# Minibinder design against PilW

The target is the bacterial type IV pilus biogenesis/stability protein PilW.

Target sequence: MDFRDEEDMLFDVDNLIEEGAVKEAKALLYKVLENYPDYSKAHNHLGWIYHYKMLDYEKAEMHYKLAVKFAGNYHSPYHNYAYLLIDKGYNEEMLTFGEKALQIKTVDESIIFSLIAKAHELNGDFFKAYSYYKKAKQKALRNDFIKDIDASLQRLHNKMSIFQKLKLIFK

Starting binder sequence: VEGVNLDDLDEEGRIMVILMRFLMRRYGFTEEELQDLSLEDLVDLAEDIRQEERENGMPTASQRMRFLNFYRNK

A model of the two together, with the target as the first chain:
Amino acid sequence: MDFRDEEDMLFDVDNLIEEGAVKEAKALLYKVLENYPDYSKAHNHLGWIYHYKMLDYEKAEMHYKLAVKFAGNYHSPYHNYAYLLIDKGYNEEMLTFGEKALQIKTVDESIIFSLIAKAHELNGDFFKAYSYYKKAKQKALRNDFIKDIDASLQRLHNKMSIFQKLKLIFK
Amino acid sequence: VEGVNLDDLDEEGRIMVILMRFLMRRYGFTEEELQDLSLEDLVDLAEDIRQEERENGMPTASQRMRFLNFYRNK
């Protein structure tokens, strides 16, 4: 019988995903979970597959929630669940979850602030959205992400009236 | 629980069976002890008992039953 640790099995999962063998990747992840049901990385990978490969947002959410619950200092499920909440249009849940995620030292604050900003923008709260996009930009370290934030700020400006824009200047 | 094919279950059931198998195999709970717990309770039980194990080592049978009974009686 061939026994392998959970990290070796995750390496095989990554290779299967690269090869387009999604069904095989899922099967291996459930096999990992049978022995390590609290393994955050396995739940995070299943969440990601359901989210982006199968577009099954309900199953993605179930696994991302478990990945977050078991994460400890593992930051990836905090980012991934936040993206899912936005994709589902769960803007209020994103605002609540964002406060929790910001408590985790290893998360990328610029990502969380940008998603909080996006939730406010989708709610029509353009002043709060502007404030959080600015916070995200201040924390961002990658130029490509800064460009994404600048595009989001431009989009927000295009939605705002002239009076709203003037209010941003007067503080 | 041990003979259930995960492919036959919806996702909630699949996760419940996985958690029950783990709790039975690692901590010695019986299916009868776990079968009436909700998915939320199974997740919380697994988290609590794993945290106890990480901090203080494998819990005694008495300690494991105290964890179980908190979720069965809430």
């Amino acid at each position: 019988m061939d026994f392998r640790d959970e990290e070796d099995m995750l390496f095989d999962v990554d290779n299967l995903i690269e090869e387009g063998a999604v069904k095989e990747a899922k099967a291996l992840l459930y096999k990992v979970l049978e022995n390590y049901p609290d393994y955050s990385k396995a739940h995070n990978h299943l969440g990601w597959i359901y989210h982006y490969k199968m577009l099954d947002y309900e199953k993605a959410e179930m696994h991302y929630k478990l990945a977050v619950k078991f994460a400890g200092n593992y930051h990836s499920p905090y980012h991934n669940y936040a993206y899912l909440l936005i994709d589902k249009g769960y803007n209020e849940e994103m605002l609540t979850f964002g406060e929790k995620a910001l408590q985790i030292k290893t998360v990328d604050e610029s990502i969380i602030f940008s998603l909080i900003a996006k939730a406010h923008e989708l709610n029509g709260d353009f002043f709060k959205a502007y404030s959080y996009y600015k916070k995200a930009k201040q924390k961002a370290l990658r130029n490509d992400f800064i460009k994404d934030i600048d595009a989001s700020l431009q989009r927000l400006h295009n939605k705002m009236s002239i009076f709203q824009k003037l209010k941003l200047i007067f503080k | 629980v041990e003979g259930v094919n995960l492919d036959d279950l919806d996702e909630e059931g699949r996760i419940m069976v996985i958690l029950m198998r783990f709790l039975m195999r690692r901590y010695g709970f019986t299916e009868e002890e776990l079968q009436d717990l909700s998915l939320e309770d199974l997740v919380d039980l697994a988290e609590d008992i794993r945290q106890e194990e990480r901090e203080n080592g494998m819990p005694t049978a008495s300690q494991r039953m105290r964890f179980l009974n908190f979720y069965r009686n809430k």

All structures and binding outcomes here come from computation, and none from experiment.

## E11→D

Binder E11, in helix 1, hydrogen-bonds to target Y30 and H63 and also contacts Y50, K59 and M62. With aspartate, the design is predicted to bind much worse and has no reliable placement on the target. The charge is the same, so the shorter side chain probably cannot reach its partners. The starting binder remains the parent sequence.

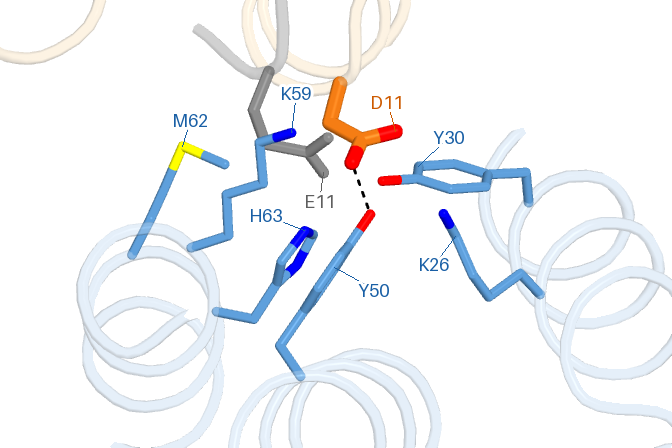
E11→D beside target Y30, Y50, K59, M62 and H63, with the old side chain gray, the new one orange and target residues blue. Each close-up shows one of several predicted models, with close polar atoms joined by dashes; only those that persist from model to model count as bonds in the text.

## L19→A

L19, in binder helix 1, only grazes target P37. Predicted binding improves greatly with alanine, and this design becomes the parent sequence. A19 rests against P37, while binder I15 and I18 gain target Y30 and F22 gains N35, at the cost of some other contacts. Removing bulk may let the helix settle more favorably.

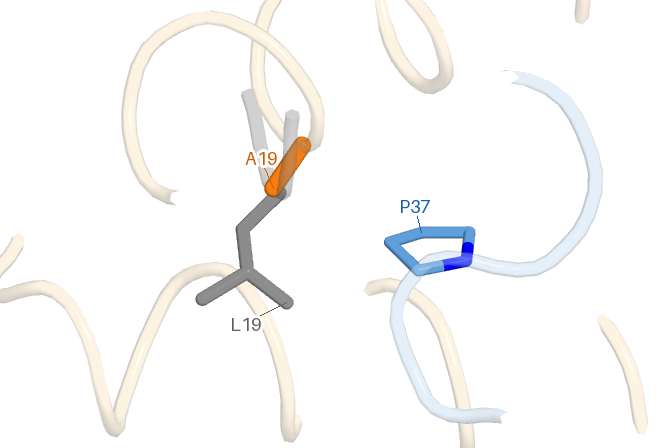
L19→A beside target P37.

## R50→F

In helix 3, binder R50 lies against target Y36 and forms a salt bridge with D38. Phenylalanine sharply reduces predicted binding and is dropped. No dependable binding arrangement emerges, plausibly because an uncharged ring cannot pair with D38.

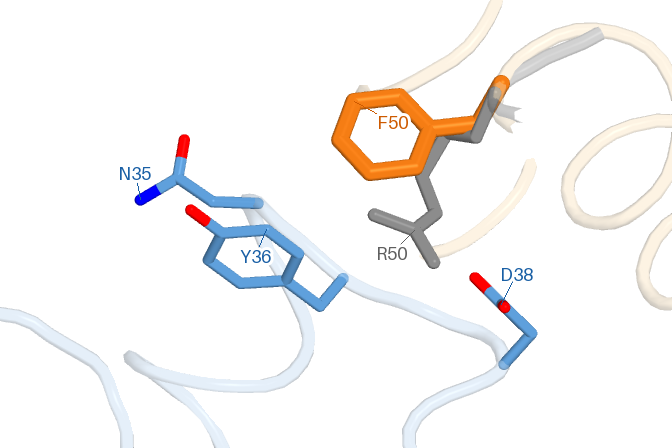
R50→F laid onto the parent's pose, near target N35, Y36 and D38.

## E47→F

Binder E47, also in helix 3, touches target D38 and F70. The phenylalanine design is predicted to bind better and is carried forward. F47 keeps both neighbors, binder R14 gains a hydrogen bond to target Y30, and binder V43 reaches target L66. The ring likely suits F70 while removing a negative charge beside D38.

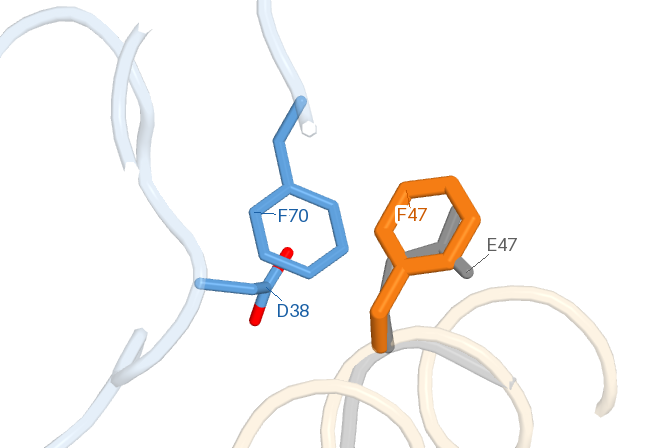
E47→F beside target D38 and F70.

## F47→M

The binder's new F47 sits against target D38 and F70. Predicted binding falls steeply with methionine, so F47 stays. M47 touches the same residues, but binder V43 loses target L66. A flexible hydrophobic chain seems a poor substitute for a flat ring.

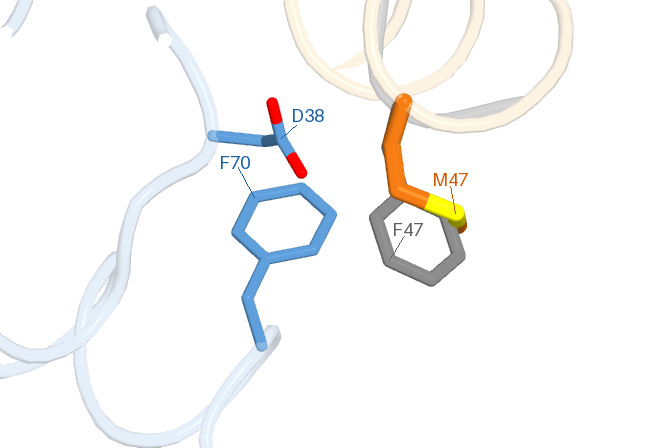
F47→M beside target D38 and F70.

## R14→K

R14, in binder helix 1, leans on target Y30 and hydrogen-bonds to it. Lysine improves predicted binding and enters the parent sequence. K14 still touches Y30, but loses the hydrogen bond and lies near the like charge of target K26. These contacts do not explain the gain.

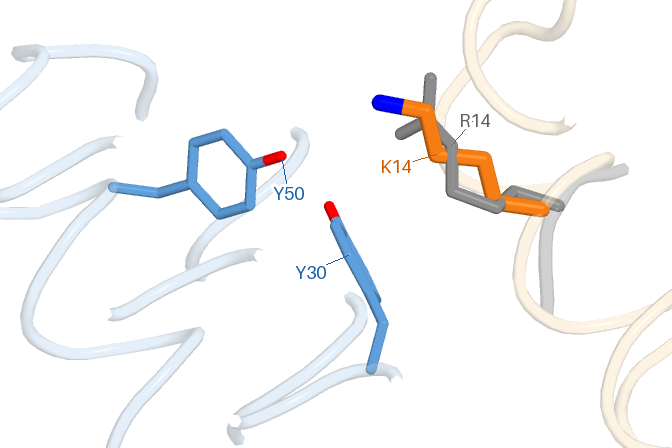
R14→K beside target Y30 and Y50.

## R50→Y

Binder R50 still contacts target Y36 and pairs with D38. With tyrosine, the design is predicted to bind far worse, and R50 is retained. As with phenylalanine, the binder's placement is uncertain, suggesting that a ring cannot replace the positive charge even when it carries a hydroxyl.

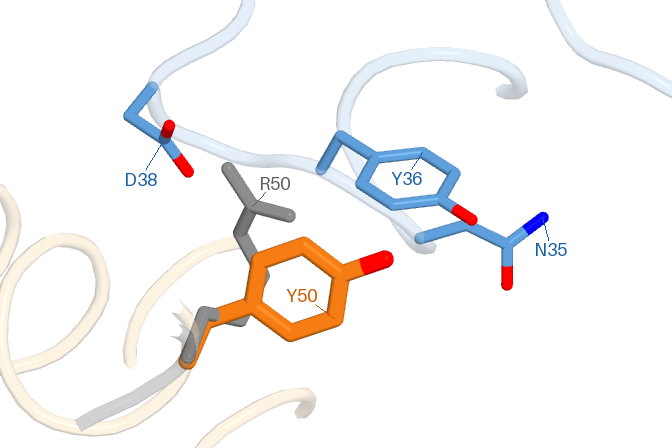
R50→Y laid onto the parent's pose, near target N35, Y36 and D38.

## M58→P

M58 lies in a binder loop and makes no consistent target contact. Predicted binding is essentially unchanged by proline, and the parent sequence stands. P58 is also away from the interface, which probably explains the tolerance.

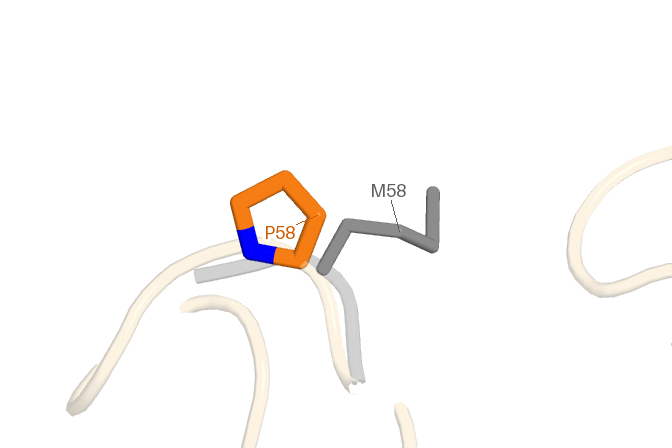
M58→P, with no target residue close enough to be drawn.

## A19→V

Binder A19 rests against target P37. Valine greatly reduces predicted binding and is not kept. V19 only brushes P37, and binder I15 and I18 lose target Y30, although I15 gains M62 and L66 and binder V43 gains target K69. With both valine and leucine trailing alanine, this position appears to need a small side chain.

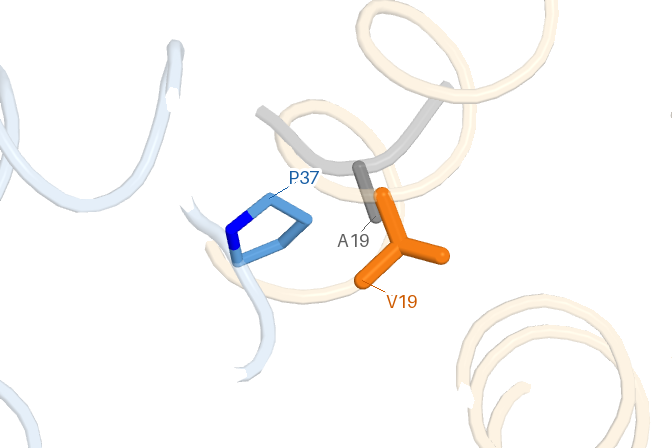
A19→V beside target P37.

## F47→M with K14 present

Binder F47, against target D38 and F70, is changed to methionine in the parent sequence that now carries K14. Predicted binding is again much reduced, and F47 remains. M47 keeps both neighbors, but binder A19 loses target P37 and binder V43 loses target L66. The ring may help seat both helices.

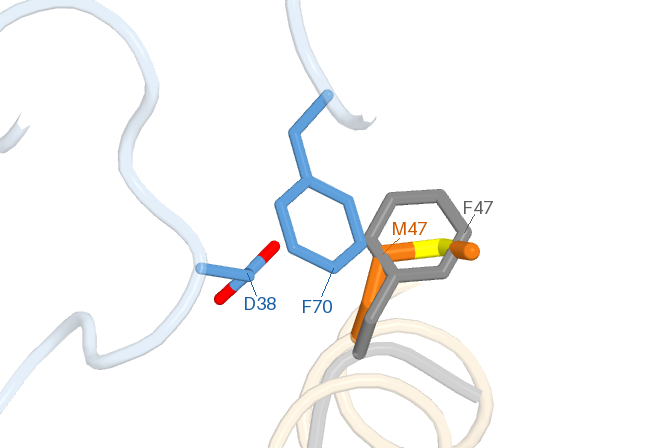
F47→M in the K14 background, beside target D38 and F70.

## I15→V

In helix 1, binder I15 contacts target Y30 and H63. The valine design is predicted to bind about as well, so I15 stays. V15 makes only glancing contact with target H43, M62 and H63, suggesting that isoleucine's extra carbon contributes little.

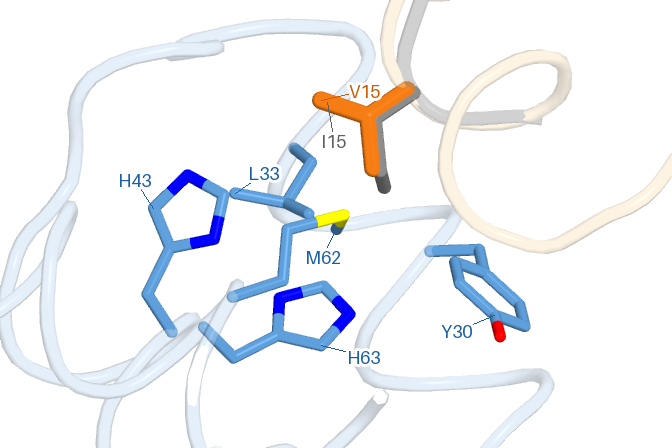
I15→V near target Y30, L33, H43, M62 and H63.

## V43→I

V43, in binder helix 3, meets target D38, L66 and F70. Isoleucine leaves predicted binding about level and is not adopted. I43 keeps those contacts and adds target P37, so the site seems to accept either branched side chain.

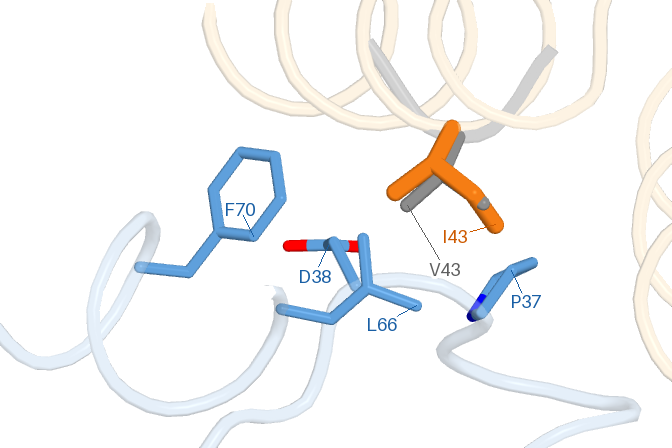
V43→I beside target P37, D38, L66 and F70.

## F47→W

Binder F47 presents its ring to target D38 and F70. With tryptophan, predicted binding is effectively the same, and the parent sequence keeps F47. W47 contacts the same pair. Together with the glutamate and methionine results, this points to a preference for an aromatic ring, with no benefit from a larger one.

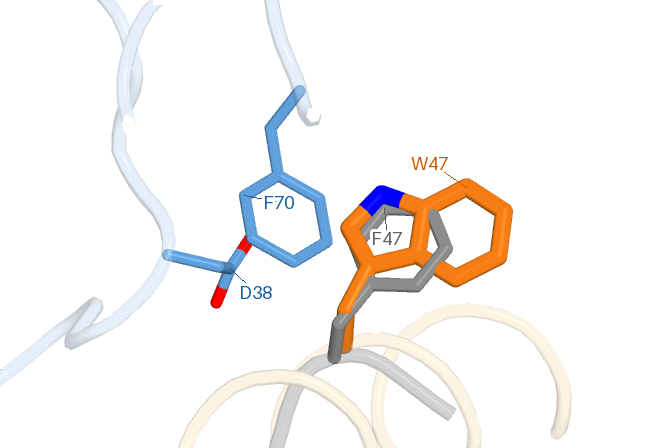
F47→W beside target D38 and F70.

## F22→L

F22, in binder helix 1, covers target N35 and P37. The leucine design is predicted to bind worse and is set aside. L22 retains both contacts, while binder V43 loses target L66. An aromatic face may fit this proline-containing loop better than a branched chain does.

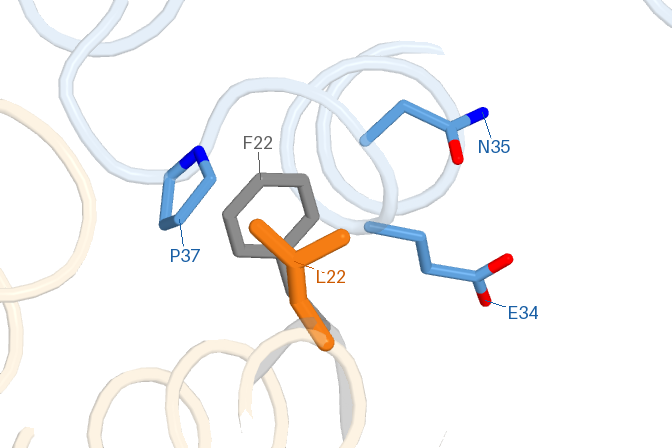
F22→L near target E34, N35 and P37.

## E12→L

Binder E12, in helix 1, lightly touches target M62. Leucine reduces predicted binding, so E12 is kept. Both L12 and binder I15 now contact M62, and binder K14 no longer lies close to target K26. These shifts look favorable and leave the loss unexplained.

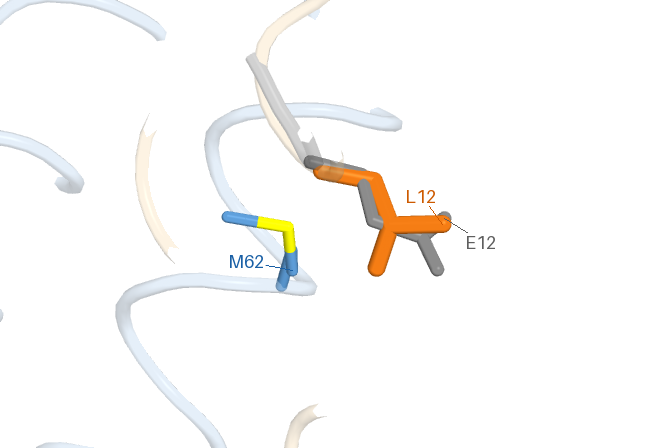
E12→L beside target M62.

## A46→L

A46, in binder helix 3, touches target P37. Predicted binding is improved with leucine, and the change is kept. L46 spans target P37, D38 and F70, probably filling space that alanine leaves empty. Helix 1 contacts also shift: binder I15 and I18 trade target Y30 for L66 and P37 respectively, and binder K14 is no longer near target K26.

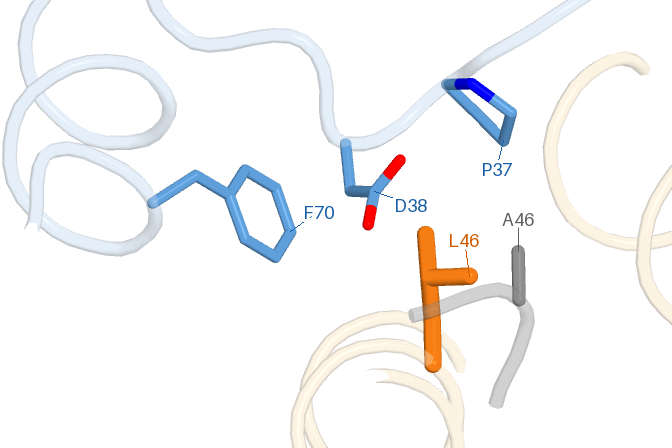
A46→L beside target P37, D38 and F70.

## The resulting design

The best design carries R14→K + L19→A + A46→L + E47→F. It is predicted to bind far better than the starting binder, with a confidently modelled interface.

Final binder sequence: VEGVNLDDLDEEGKIMVIAMRFLMRRYGFTEEELQDLSLEDLVDLLFDIRQEERENGMPTASQRMRFLNFYRNK

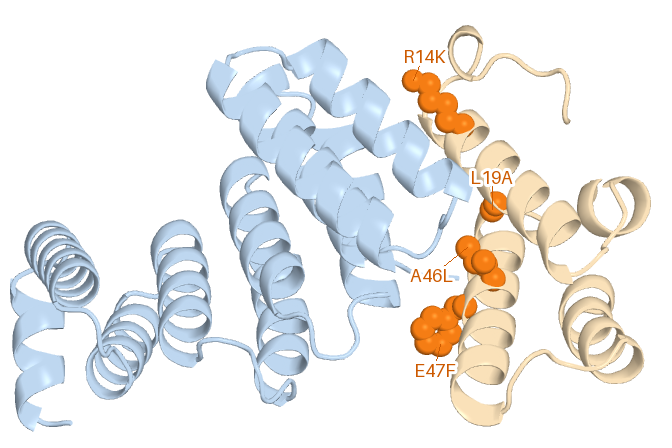
The whole final complex, with the target pale blue, the binder pale orange and side chains that differ from the start as orange spheres.

## What PilW wants from a binder

The predictions favor two polar anchors. Binder position 11 needs glutamate's reach to hydrogen-bond with target Y30, Y50 and H63, and position 50 favors arginine paired with target D38. Binder R54 and D44 add modelled salt bridges to target D38 and K69, though neither is varied.

Between the anchors, the predictions favor closely fitted nonpolar side chains. Around target P37, that means alanine at binder position 19, phenylalanine at 22 and leucine at 46. Against target F70, position 47 prefers phenylalanine or tryptophan. Binder positions 15 and 43 accept valine or isoleucine, and lysine is preferred to arginine at 14 for unclear reasons.

The changes to avoid, by these predictions, are shortening E11, replacing R50 with an aromatic residue, enlarging A19, removing the ring at 22 or 47, and placing leucine at 12.